User: An arginine on a strand of glia maturation factor beta meets both helices of a 67-residue minibinder. How do the two proteins fit together?

Target: MSESLVVCDVAEDLVEKLRKFRFRKETHNAAIIMKIDKDERLVVLDEELEGVSPDELKDELPERQPRFIVYSYKYQHDDGRVSYPLCFIFSSPVGCKPEQQMMYAGSKNKLVQTAELTKVFEIRNTEDLTEEWLREKLGFFH

Starting binder: NNENEEETRRIKRIIRILTRIIERLYKQLQKVEDEDEEEIERLKIIIEILDMIADMLVAYLKRRASQ

Here is the predicted structure of the unmutated complex.
């Protein structure tokens, strides 16, 4: 039947948090982890983290449930420059229930547009979220 | 050849200048009041543009060094 794809709206308080996150003045790592509330069909806040490395962020992700992440990463370039790219990361681990995966996959683009982000990455295992991986992904934007 | 070496030196100098400007802009950003979101956004856009220019120059130098 044509109920093929559920697209969840972004909770109003989360929209505001994402907007404020874009205007951050902070000079260290920070993350917003988001999840889908199936009953409300909304993308909602899961956790806010400050000062977490990519490896520490990985440890905050469930191994068998999807999550969306907006991550401000202090990127120290080989040329000595320091920047703070905003990254959108979709964690869709192998082993999640298919209906969860579909619900998250269907809602990703609306959330990315709401967050107004252009650096969008996906991982299929939480263990893939490492500093080496992230630096490599960010290096492709040179 | 001397032209390539001179160009490389000029580009590296430009990258260093951009780096220092970006550092100053981040320091300015920290002084802006949290409620002044328009100024925060303006500074972050400028920083993003300068970062992009520096990335392009670094990529150019890497491409040329591999020839």

Reply: Every structure and binding effect here is computed, not measured. That arginine, target R81, forms salt bridges with binder D51 and D55 and lies against binder T19, I22 and A54. At a second patch, binder side chains surround target F23 and K25.

User: Each step edits the best design so far. Do T19A and D51N favour or disfavour binding?

Reply: They favour predicted binding, and both carry forward. On helix 1, A19 rests against target R81 as threonine does. On helix 2, N51 replaces the salt bridge to R81 with a hydrogen bond. A neutral partner seems sufficient there, though neither edit can be credited alone.

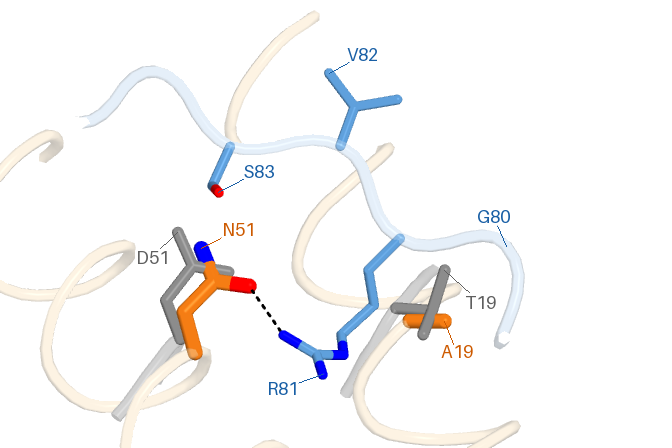
D51N and T19A, with old side chains gray and new ones orange, beside target G80 to S83 in blue. These views use one predicted model apiece and draw its polar contacts as dashes; a bond that most other predictions lack is treated as absent in the text.

User: Are L29D and M52S likely to harm binding?

Reply: Yes, they are predicted to, so neither stays. L29 on helix 1 lies against target K25, whereas aspartate only grazes K25 and E26. Position 52 has no consistent contact either way. The lysine's hydrocarbon stem may prefer a nonpolar neighbour.

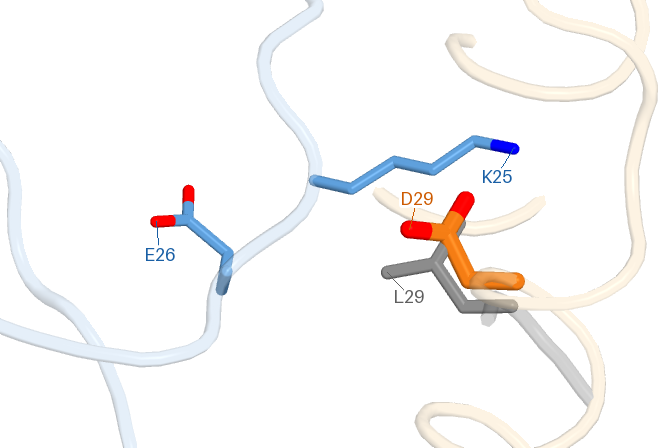
L29D beside target K25 and E26.

User: Will N51Y and M52Q let the binder engage more strongly?

Reply: No, far less strongly in the prediction, and both are dropped. The binder cannot be placed reliably, so its new contacts are unknown. Tyrosine may be too bulky where N51 hydrogen-bonds to target R81.

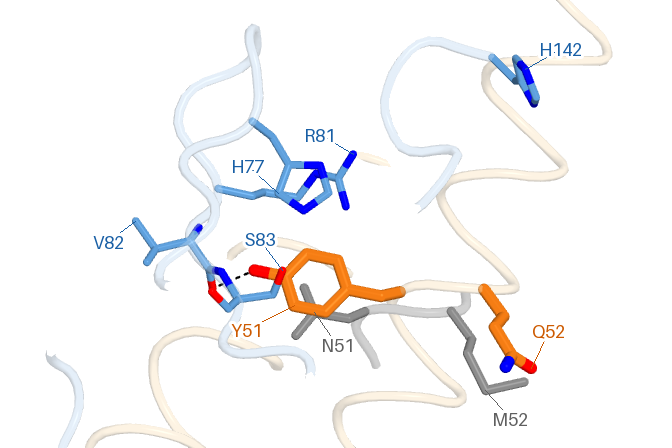
N51Y and M52Q with target H77, R81, S83 and H142.

User: Sort E41D with N51R: stronger binder, weaker binder or no change.

Reply: A much weaker predicted binder, so it is discarded. Beforehand, binder E41 touches target F23 and binder N51 bonds to target R81; afterwards, the docking is uncertain. Setting one arginine against another plausibly brings repulsion and crowding.

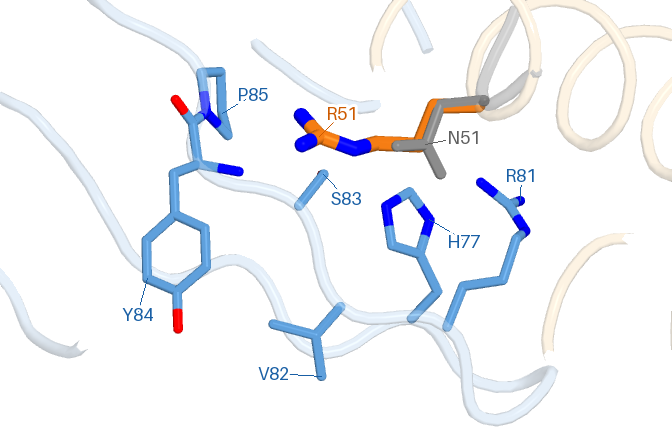
N51R, laid onto the earlier design's pose, near target H77 and R81 to P85.

User: Do V32K and V58R favour binding?

Reply: They strongly disfavour modelled binding and are not kept. V32, in the binder's loop, bonds through its backbone to target K25, while V58 on helix 2 skims target D79 and R81. The variant has no dependable placement. Added positive charge near K25 and R81 could be responsible.

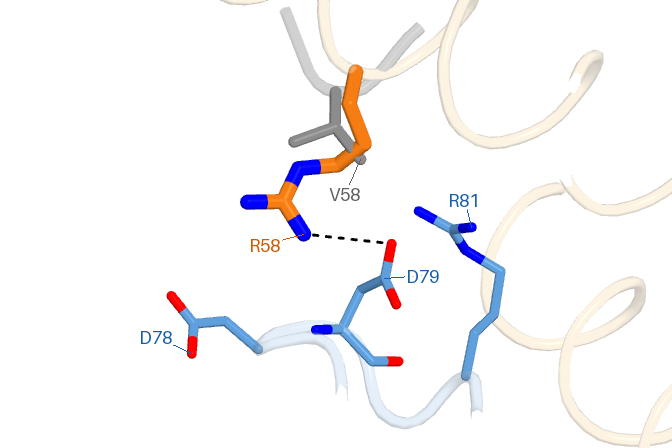
V58R beside target D78, D79 and R81.

User: Are E37I and E41D likely to be harmful?

Reply: No, they are predicted to be neutral, and the best design so far stands. Both helix 2 positions still touch target F23, although isoleucine gives up the salt bridge to target R19. That bridge appears dispensable in this pairing.

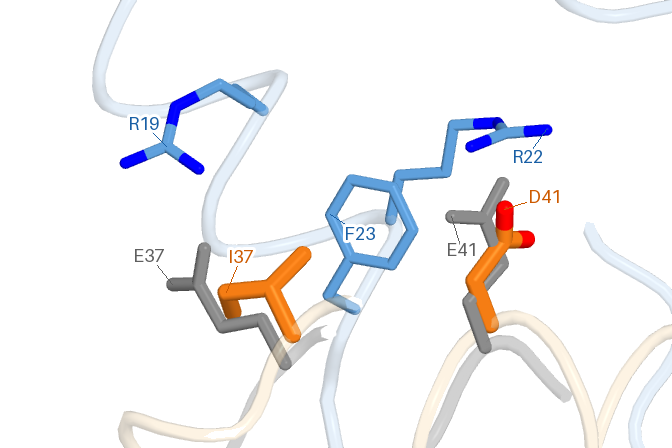
E37I and E41D with target R19, R22 and F23.

User: Will Y26G and A54S tighten the binder's hold?

Reply: No, the expected hold is far weaker, so both are rejected. Binder Y26 ordinarily leans on target Y84, and binder A54 on target R81, but this variant yields no trustworthy arrangement. Glycine removes the ring and may also destabilise helix 1.

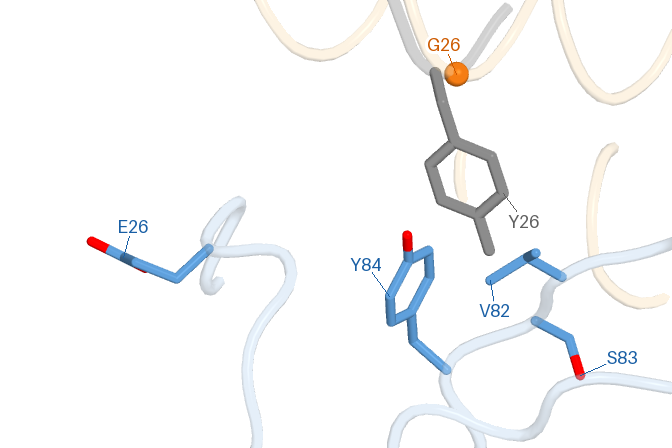
Y26G near target E26, V82 and Y84.

User: Where do I15G and Y26I belong: stronger, weaker or unchanged?

Reply: Weaker, by prediction, and neither is retained. Glycine loses I15's contact with target D79. Isoleucine at 26 loses target Y84 and merely brushes V82, while binder I22 parts from target R81. Helix 1 seems to need more side-chain reach than this pair supplies.

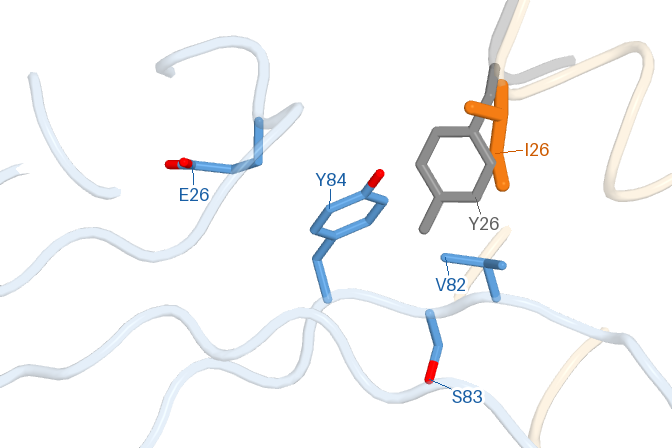
Y26I near target E26, V82 and Y84.

User: Do I22W and Y26F favour or disfavour binding?

Reply: Neither, as computed, so they are not adopted. W22 keeps the contact with target R81, adds target V82 and hydrogen-bonds to its backbone. However, F26 scarcely reaches target Y84, and binder E37 and I40 leave target F23 as binder K44 meets it. Gains and losses may cancel.

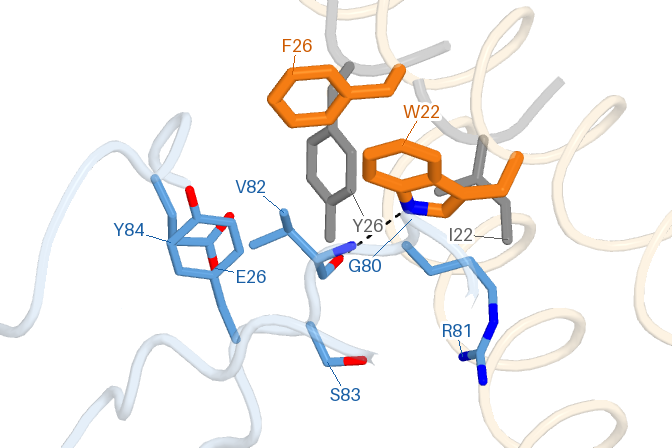
I22W and Y26F with target R81, V82 and Y84.

User: Would E37Q and D55N hurt binding?

Reply: Yes, predicted binding weakens, and both are left behind. Q37 loses target R19 and F23. On the same helix, N55 trades the salt bridge to target R81 for a hydrogen bond and loses target H142. Binder E41 takes over the R19 bridge, apparently without making up the difference.

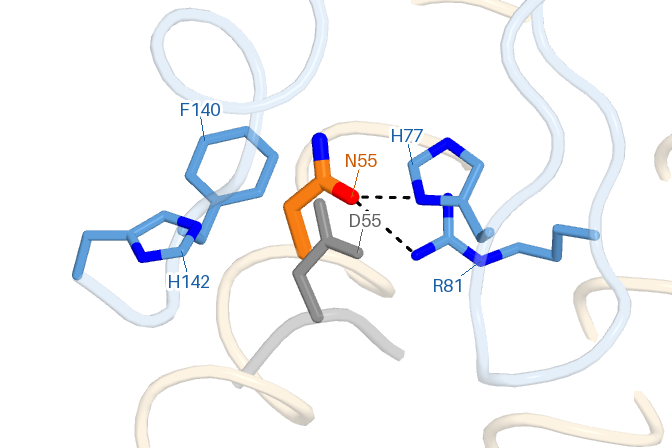
D55N beside target H77, R81 and H142.

User: Will Q30Y and E41M make the binder engage more strongly?

Reply: No, about as strongly in the prediction, so nothing carries forward. Y30 on helix 1 preserves glutamine's contact with target T27 and its bond to the target E26 backbone, while also covering K25 and E26. M41 touches target F23 as glutamate does. The added contact brings no evident benefit.

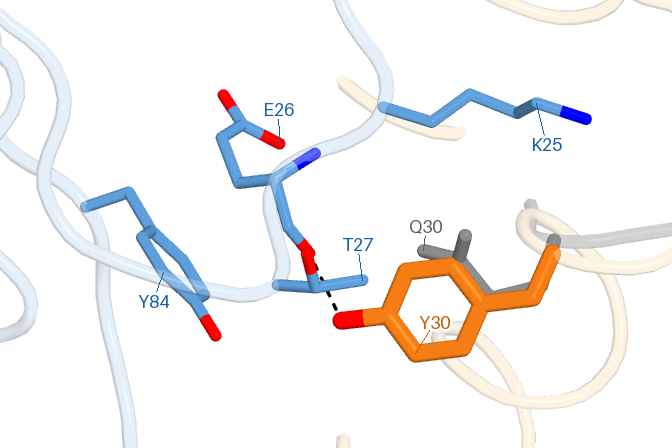
Q30Y with target K25, E26, T27 and Y84.

User: Classify K44T with A54I as stronger, weaker or unchanged.

Reply: Weaker in modelled binding, so the pair is dropped. K44 on helix 2 bonds to the backbone of target R22 and R24 and pairs with target E26. Threonine, short and uncharged, only rests on target F23. I54 still meets target R81, but its bulk may explain why binder I15 and I22 lose their contacts.

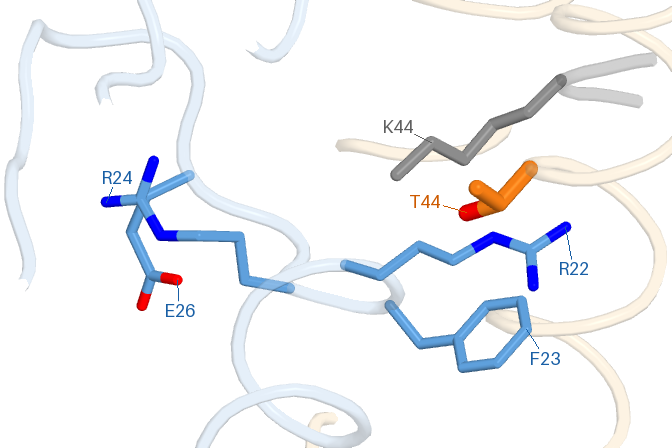
K44T beside target R22, F23, R24 and E26.

User: Do V32W and E37L work for or against binding?

Reply: Against predicted binding, and neither stays. W32 keeps the loop's backbone bond to target K25. L37 loses the salt bridge to target R19, and both it and binder I40 lose target F23. Since the neutral E37I variant also lacks that bridge, uncovering F23 may matter more.

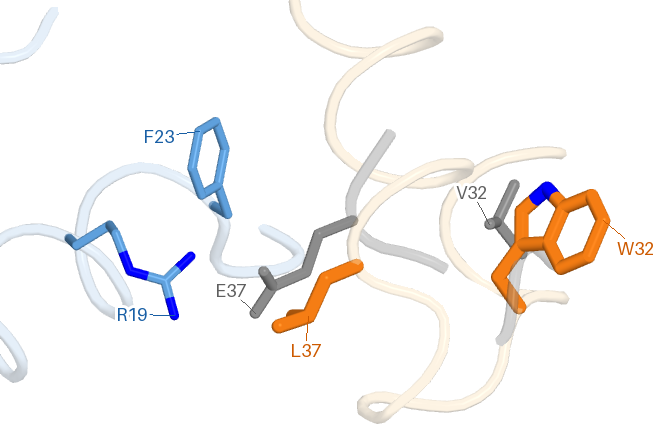
E37L and V32W with target R19 and F23.

User: Are E41L and A54G likely to be harmful?

Reply: No, they are predicted to help greatly, and both join the best design so far. Leucine replaces glutamate against target F23, plausibly a better match for a nonpolar ring. G54 hardly touches target R81, unlike alanine, yet the backbone of binder N51 gains a bond to R81. Binder Y26 also reaches target V82, and binder Q30 reaches target K25. Removing the methyl may allow a closer fit, but the edits' contributions cannot be separated.

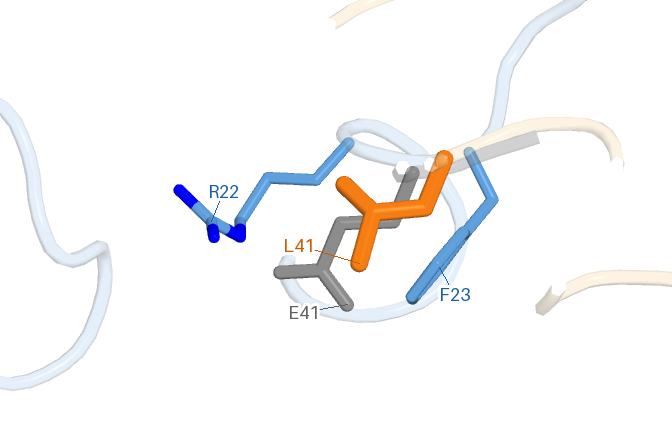
E41L beside target R22 and F23.

User: Will A19E and D55W strengthen engagement?

Reply: No, computed engagement is far weaker, so both are rejected. E19 keeps alanine's contact with target R81 and adds G80. W55 lies against target H142 but gives up the salt bridge to R81. Together with the D55N step, this suggests that charge at 55 matters.

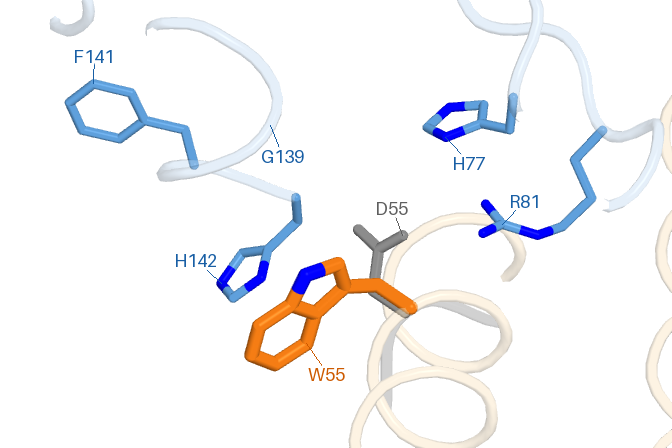
D55W near target H77, R81, F141 and H142.

User: Do I15K and L29Y give a stronger binder, a weaker one or no change?

Reply: A far weaker one, as predicted, and it is discarded. Despite its opposite charge, K15 only grazes target D79, where isoleucine makes steady contact. Y29 keeps target K25 and bonds to the target R24 backbone, but binder Q30 stops resting on target K25 and T27, and binder Y26 leaves target V82. The larger ring may displace its neighbours.

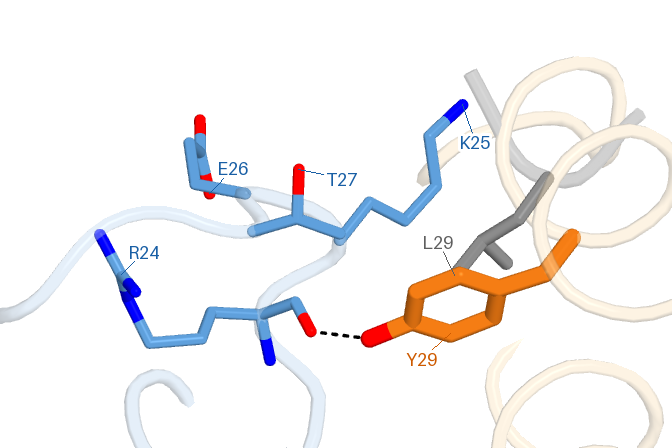
L29Y beside target R24 to T27.

User: Do E37L and N51H favour or disfavour binding?

Reply: They disfavour predicted binding and are not kept. L37 again loses target F23 and the salt bridge to target R19. H51 retains asparagine's hydrogen bonds to target R81 and V82 and presses against R81 and S83, while binder Y26 loses target V82. The contacts make E37L the likelier cause, though it is never tested alone.

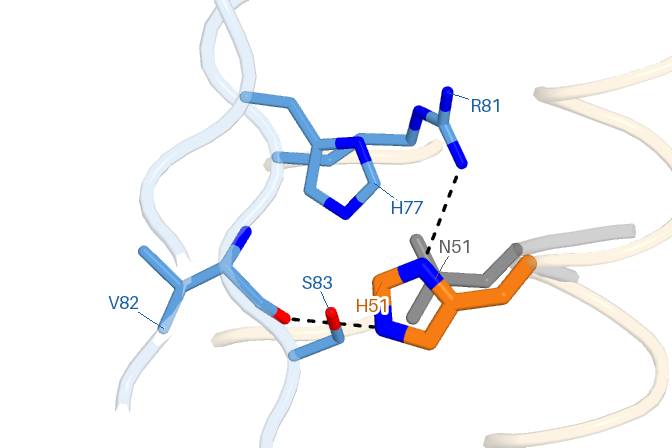
N51H with target H77, R81, V82 and S83.

User: Which design is best overall, and what does this target want?

Reply: The best carries T19A, E41L, D51N and A54G, with a confidently modelled interface and far better predicted binding than the start.

Final binder: NNENEEETRRIKRIIRILARIIERLYKQLQKVEDEDEEEILRLKIIIEILNMIGDMLVAYLKRRASQ

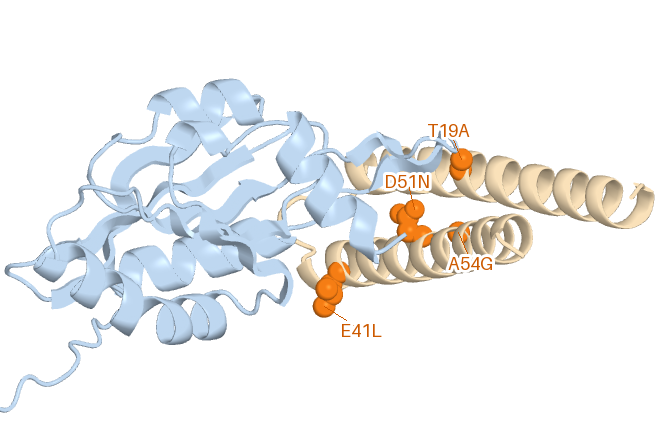
The final complex, with the target pale blue, the binder pale orange and side chains that differ from the start as orange spheres.

Around target R81, the predictions favour compact binder residues: aspartate at 55 for the salt bridge, asparagine at 51 for hydrogen bonds, alanine at 19 and glycine at 54. Around target F23, they favour cover from binder L41, I40 and the stem of E37, with the long, charged K44 reaching the neighbouring target backbone. Along helix 1, they favour nonpolar I15, I22 and L29, and an aromatic ring at 26 facing target Y84.

They disfavour large side chains at binder position 51, losing the acid at 55, shortening 26 or 44, leucine or glutamine at 37, and new positive charges near target K25 or R81. Because the edits come in pairs, each preference for a single position remains an inference.